Side-chain swaps in a nanobody against a DUF4240 protein

The target was a bacterial DUF4240 domain-containing protein.

Target sequence: MSPQIESIKNLFSELFAKLMAFCLEEDFLQDLGESLEVFYNLQEGEEYEFEPTEEFLFLSWFMLDDCDAEGNSLIDEFVRIYTDELSLQEMQVCQALKETNLTLLQIKGAVPGVSMHLKDVFLGEEFDVTESVGSEGVAENSLLFTRVLRLGEVRFLVGAGIFLDPSVMEPLTQFVTDQFKQDCEDGHHMSFKEFLKNNGELINWWIRAYEKGELFEDGPEDGDPTPKQPEGDNPGGGDNKPLVTC

Starting nanobody, numbered sequentially along the chain: QVQLVESGGGLVQAGGSLRLSCTASGRSPSILLMAWFRQAPGKERDRVSAIAFILSWKWYHDSVKGRFTISRDNAKNTVYLQMNSLKPEDTAVYYCAAYLPGKREKEEEEYYWGQGTQVTVSS

The two are predicted to dock like this:
Amino acid sequence: MSPQIESIKNLFSELFAKLMAFCLEEDFLQDLGESLEVFYNLQEGEEYEFEPTEEFLFLSWFMLDDCDAEGNSLIDEFVRIYTDELSLQEMQVCQALKETNLTLLQIKGAVPGVSMHLKDVFLGEEFDVTESVGSEGVAENSLLFTRVLRLGEVRFLVGAGIFLDPSVMEPLTQFVTDQFKQDCEDGHHMSFKEFLKNNGELINWWIRAYEKGELFEDGPEDGDPTPKQPEGDNPGGGDNKPLVTC
Amino acid sequence: QVQLVESGGGLVQAGGSLRLSCTASGRSPSILLMAWFRQAPGKERDRVSAIAFILSWKWYHDSVKGRFTISRDNAKNTVYLQMNSLKPEDTAVYYCAAYLPGKREKEEEEYYWGQGTQVTVSS
């Protein structure tokens, strides 16, 4: 790893520790609890059991994607409050973090202990990430649910993700795509990338339902993890819009 | 319905060590974070250290970094505060606190508090 890449990675790690300390301040603990219920789709009376290996996805979503009552994410508040204390490089990392989204990545190849070659299943981009631990023992075409940070020419995974069997790629992508089409039919006009940014918890909802064996018995209305069919009027098909656009 | 029981306080000479423990008991909703606060005579209650149950994320007040270590028993709602290199300035009543989400019964209490345990560091 070059000295410049190692320096950037160290800056990110130190900044992320500051973000973690910020999100655990008393002012945000109520929001943290409420957001936990949303991300994990907890029913009334259901308690979340903390699983350290998967909690990084929630925390990144909470800090970067989830919004408060005013429409601001926690990283927006952090930058606003600490603007005079953040270096130019730290501001650039914060901006890059704000632009990330949770996504599904297909593992196209790996150099164990060094890197992975990934394809974003939704957005189609292919790239390498620098990853020493996560590149060990991965199966080709396995899926990874996580977040990618891009800083200049280098990409890193933001925390650990969830590895998934290749067989879930089609039903999971179909579910997310169907939710995007429904959102378009409801009048929300956003790109697919913006949809993923605003709705990353839907991926987690599907994965949890899949792991519980709940996807195929009750249909979309009861667990809402199964891809929906368009209603009788098919506005997406009749108006020549691409599948991933409104 | 959450009860917090602290132990481990006492009298110690400067440079010495103490280990505080706190166990949450009773039926409770998910605890998000446990913390140690301290209050010296004539001073406000200040947060000394905290551990969030998510990722076991640890926080320390600057005045105790490098000297105090918070830890958690993963199988139980128990946290510990290992206090090393104690100074007379660390003399205070130490309180364990637990933060629970506000969606359970509509109580105003954001923290549940222990009874406190006295720590006295003689010079």

All structures and outcomes here are computed predictions, and none was measured at the bench.

The first variant was F53W, at a CDR2 position where the binder's phenylalanine rested on target F50. With this swap, the target was predicted to be engaged worse than by the starting design. The variant could not be placed reliably, so its contacts were unknown. The larger indole may have been hard to fit beside target F50.

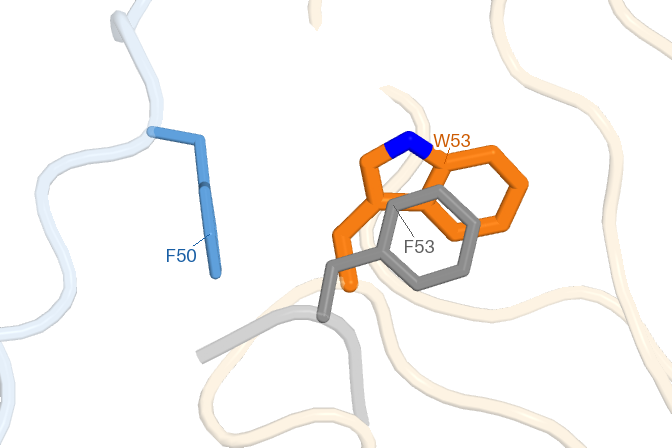
F53W beside target F50, with the old side chain gray, the new one orange and target residues blue. These views use one predicted model apiece and draw its polar contacts as dashes; only those that persist from model to model count as bonds in the text.

P101F replaced a CDR3 proline that had no steady contact with the target. Predicted binding was greatly improved, and this became the best design so far. F101 lay against target G33, L36 and F50, while binder I54 gained target L36 and binder E109 gained target Q30. The ring probably covered a nonpolar patch that proline had left open.

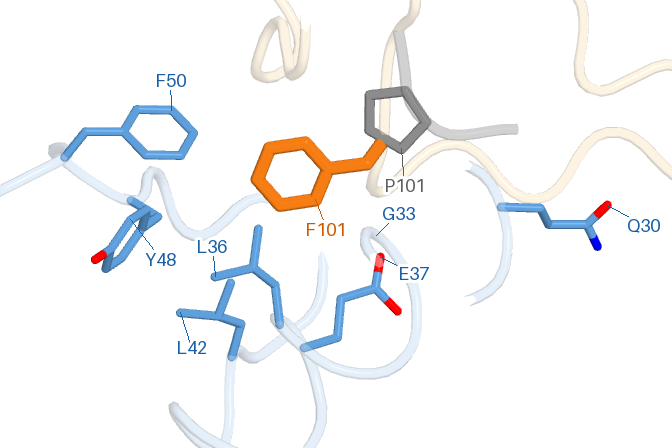
P101F with target Q30, G33, L36, E37, L42, Y48 and F50.

S28N changed a CDR1 serine that only grazed target E47. The variant was expected to bind about as well as the best design so far and was not kept. Asparagine also just brushed that glutamate, suggesting a position too peripheral for the swap to matter.

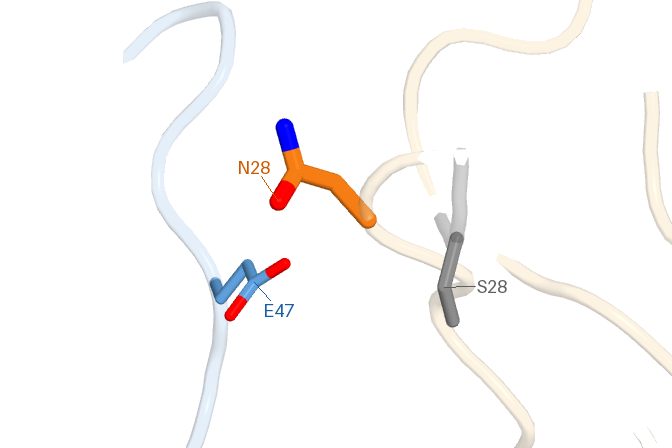
S28N near target E47.

Y99F removed the hydroxyl from a CDR3 tyrosine lying against target L29 and Q30. The binder's modelled hold was essentially unchanged, and Y99 stayed. Phenylalanine kept both contacts, so the ring seemed to matter more than the hydroxyl in this background.

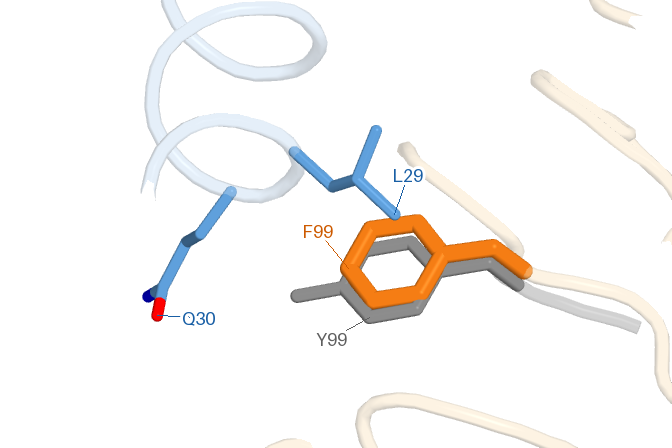
Y99F with target L29 and Q30.

F53S+L55Y altered two CDR2 residues. F53 had touched target F50, while L55 had touched target P52, E55, F56 and L59, with a backbone hydrogen bond to that glutamate. The pair gave looser predicted binding and was dropped. S53 still reached target F50, and Y55 traded target P52 for M20, while binder I54 lost target L32 and L36. Either the smaller serine or the bulkier tyrosine could have unsettled the loop.

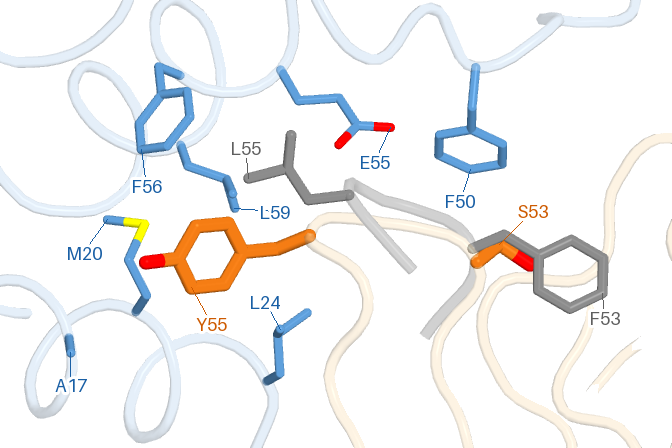
F53S+L55Y with target A17, M20, L24, F50, E55, F56 and L59.

F101L replaced the ring that covered target G33, L36 and F50. The computed result was no real change, so F101 stayed. Leucine kept target G33 and L36 and met E37 in place of F50. A sizeable hydrophobic side chain apparently sufficed here, aromatic or not.

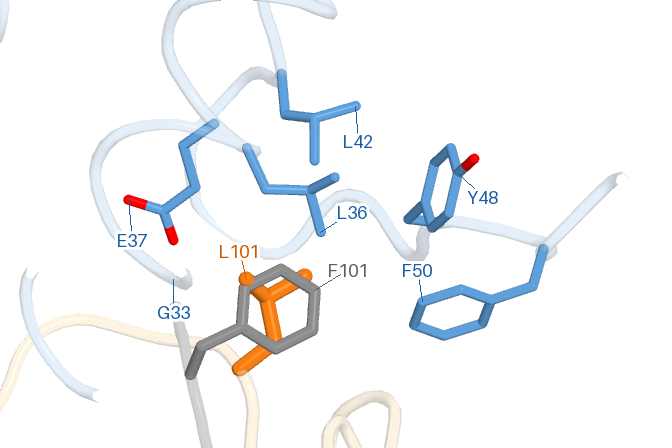
F101L with target G33, L36, E37, L42, Y48 and F50.

L32A+G102N changed a CDR1 leucine that touched target L29 and L32, and a CDR3 glycine whose backbone hydrogen-bonded to target E37. The target was predicted to be engaged far worse than by the best design so far, and both swaps were discarded. No dependable bound arrangement emerged. Lost hydrophobic packing or a less flexible CDR3 turn could each have been responsible.

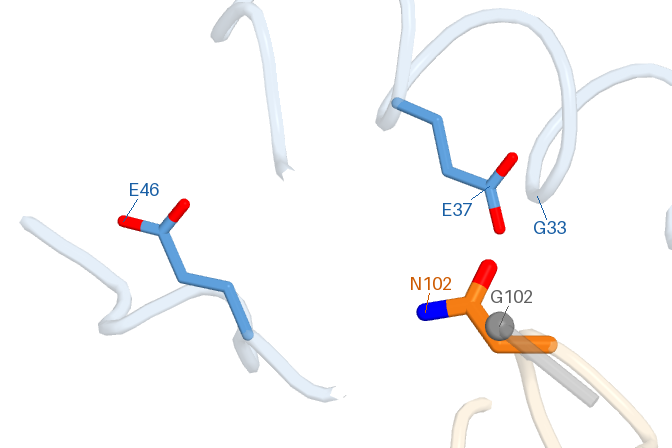
G102N with target G33, E37 and E46.

I31K put lysine in place of a CDR1 isoleucine that lightly brushed target F50. Modelled binding was severely impaired, so I31 stayed. The complex was too uncertain to read, and so faint an original contact did not explain so large a loss. Isoleucine may have supported the shape of the loop, or a charge may have been unwelcome near target F50.

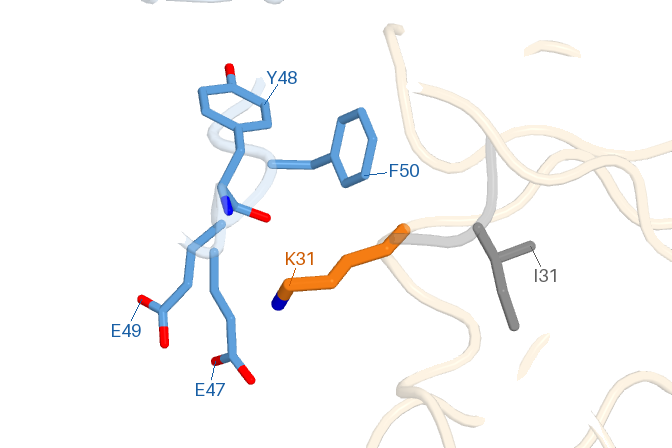
I31K, laid onto the earlier design's pose, with target E47, Y48, E49 and F50.

R104K exchanged a CDR3 arginine that had no lasting target contact. The variant was expected to bind much like the best design so far and was set aside. Lysine kept the positive charge and likewise found no partner, which probably accounted for the indifference.

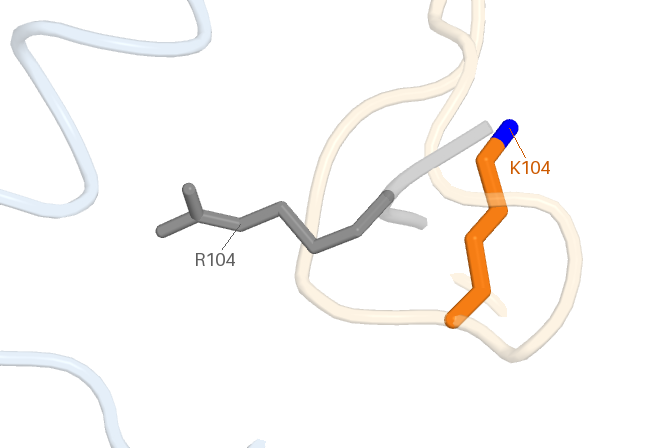
R104K, with the old binder laid onto the new pose and no target residue close enough to draw.

S30N lengthened a CDR1 serine that skimmed target E47 and Y48. The predicted hold tightened, and the swap joined P101F in the best design so far. N30 hydrogen-bonded to the backbone of target E46 and Y48 and leaned on E47. Its amide, both donor and acceptor, seemed to have the reach to pair with this target loop. Elsewhere, binder L33 gained target L29 and binder E109 lost target Q30.

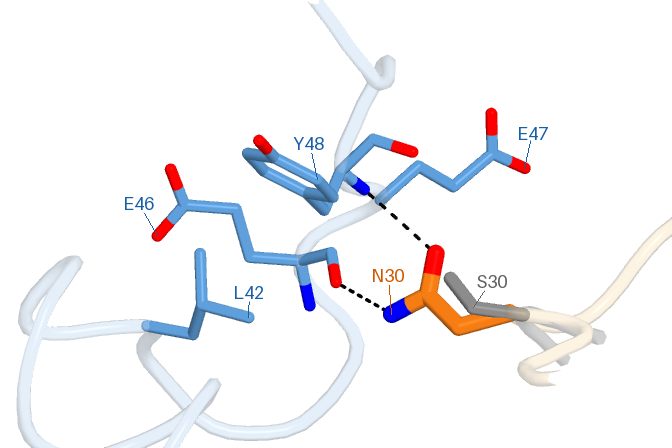
S30N with target L42, E46, E47 and Y48.

Y99H replaced the tyrosine that sat on target L29 and Q30 and, in this background, also hydrogen-bonded to the Q30 backbone. The swap gave looser computed binding and was not kept. Histidine held both packing contacts but lacked the bond. Since phenylalanine had been tolerated earlier, the smaller, more polar ring was a likelier cause than the missing bond alone.

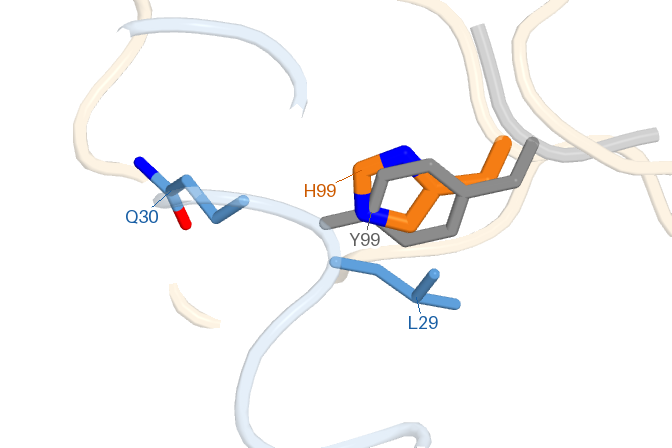
Y99H with target L29 and Q30.

L55W+Y99H combined that histidine with a swap of the leucine that lay on target P52, E55, F56 and L59. The prediction was a large loss against the best design so far, and the pair was dropped. The binder found no trustworthy placement. Y99H alone had cost less, suggesting that tryptophan added harm, perhaps by crowding the target helix.

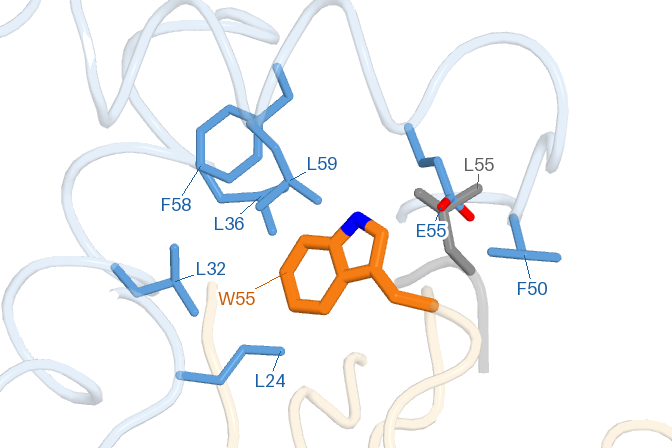
L55W with target L24, L32, L36, F50, E55, F58 and L59.

K103V removed a CDR3 lysine in glancing contact with target E37. The target was predicted to be engaged about as well as before, and K103 stayed. Valine made no steady contact, so the nearby opposite charges had probably contributed little.

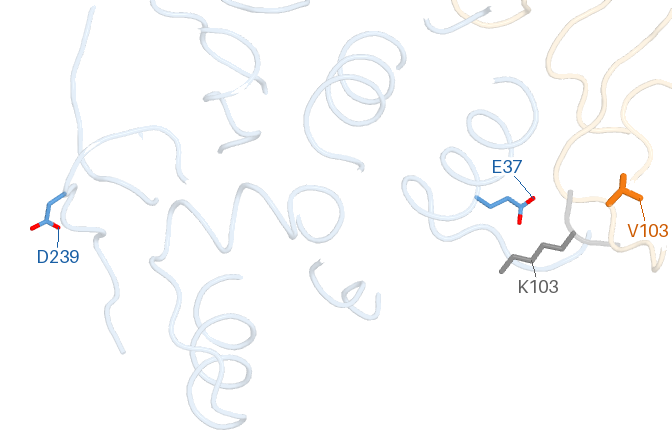
K103V with target E37 and D239.

L32M changed the binder leucine that nestled against target L29 and L32. Predicted binding was impaired, and leucine was retained. Methionine kept both partners and added target G33, so the contacts did not explain the loss. Its flexible chain may have fitted less snugly than branched leucine.

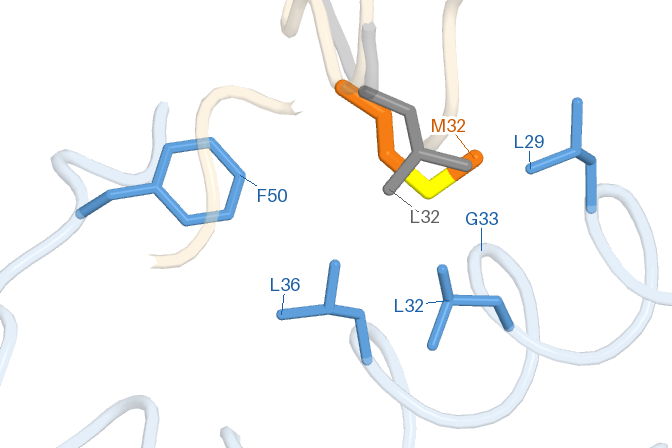
Binder L32M with target L29, L32, G33, L36 and F50.

K103V+E107T removed two CDR3 charges, the lysine grazing target E37 and a glutamate with no regular target partner. Binding was expected to be about the same, and neither swap was carried forward. Neither new residue settled on the target, and binder L55 lost target P52. Both charges appeared dispensable.

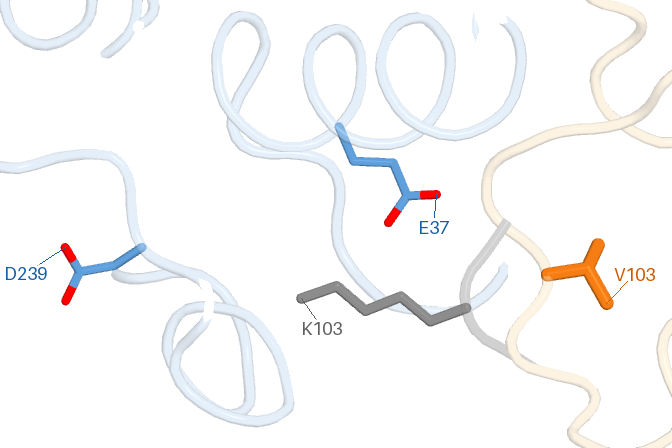
K103V from the paired swap, with target E37 and D239.

F53L+G102Y replaced the ring on target F50 and the glycine bonded through its backbone to target E37. The modelled hold loosened, and the pair was discarded. L53 still met target F50, but Y102 lost the bond and only brushed target E37. Binder N30 also lost its hold on target E46 through Y48, although binder P29 picked up target E47. The missing hydrogen bonds were a plausible cause, but could not be assigned to either swap.

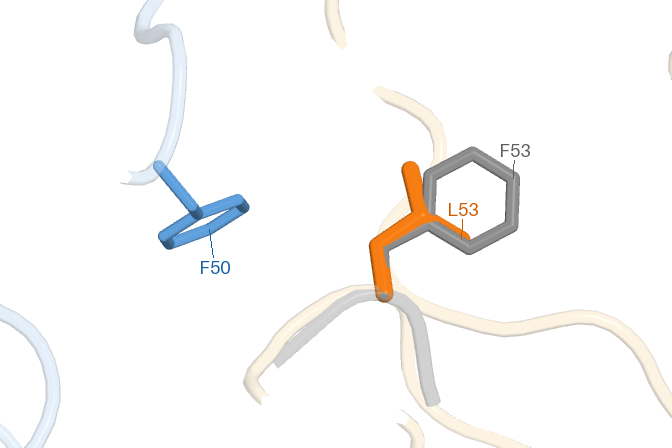
F53L with target F50.

L33V+W57T shortened a CDR1 leucine touching target L29 and a CDR2 tryptophan spread over target A17, M20 and L24. Together they gave far tighter predicted binding, and both were kept. V33 only grazed target L24 and L29, T57 retained target M20 and L24, and binder L55 lost target L59. These reduced contacts did not explain the gain. Less bulk may have let the binder seat more comfortably, but neither swap was tried alone.

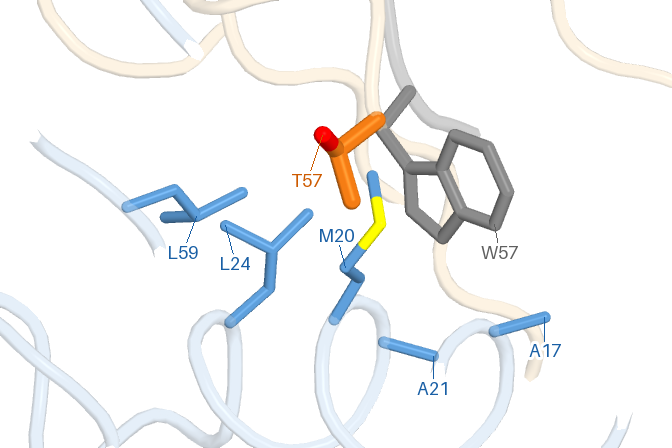
W57T with target A17, M20, A21, L24 and L59.

The best design overall was S30N+L33V+W57T+P101F, with a confidently modelled interface and far better predicted binding than the start.

Final sequence: QVQLVESGGGLVQAGGSLRLSCTASGRSPNILVMAWFRQAPGKERDRVSAIAFILSTKWYHDSVKGRFTISRDNAKNTVYLQMNSLKPEDTAVYYCAAYLFGKREKEEEEYYWGQGTQVTVSS

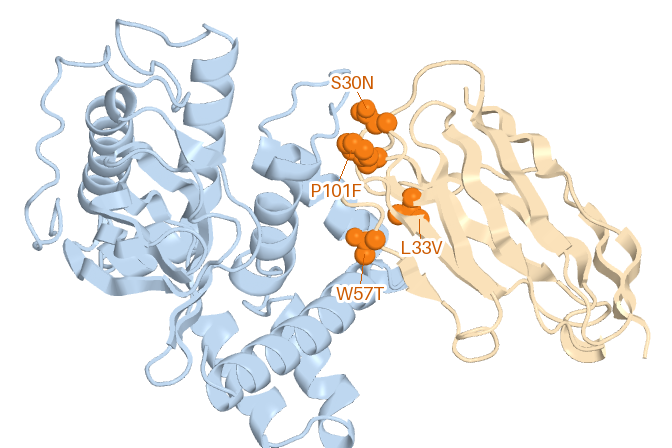
The final complex, with the target pale blue, the binder pale orange and side chains that differ from the start as orange spheres.

The predictions favored a largely hydrophobic binding face held by a few well-placed hydrogen bonds. In the binder's CDR3, that meant phenylalanine or leucine at 101 over target G33 and L36, tyrosine or phenylalanine at 99 over target L29 and Q30, and the G102 backbone bonded to target E37. In CDR1, they favored asparagine at 30 to meet the backbone of target E46 and Y48, with isoleucine at 31 and leucine at 32. In CDR2, binder F53, I54 and L55 covered target F50 and the neighboring helix, and the smaller T57, paired with V33 in CDR1, was preferred near target M20 and L24. Binder F37, R47, A52 and W59 also met target L24 through E26, but were never varied.

The predictions disfavored lysine at binder position 31, methionine at 32, tryptophan at 53 and histidine at 99. Large aromatics at 55 and replacements for G102 also looked risky, though they were tried only in pairs. The swaps at 28, 103, 104 and 107, all with little or no target contact, offered no predicted gain.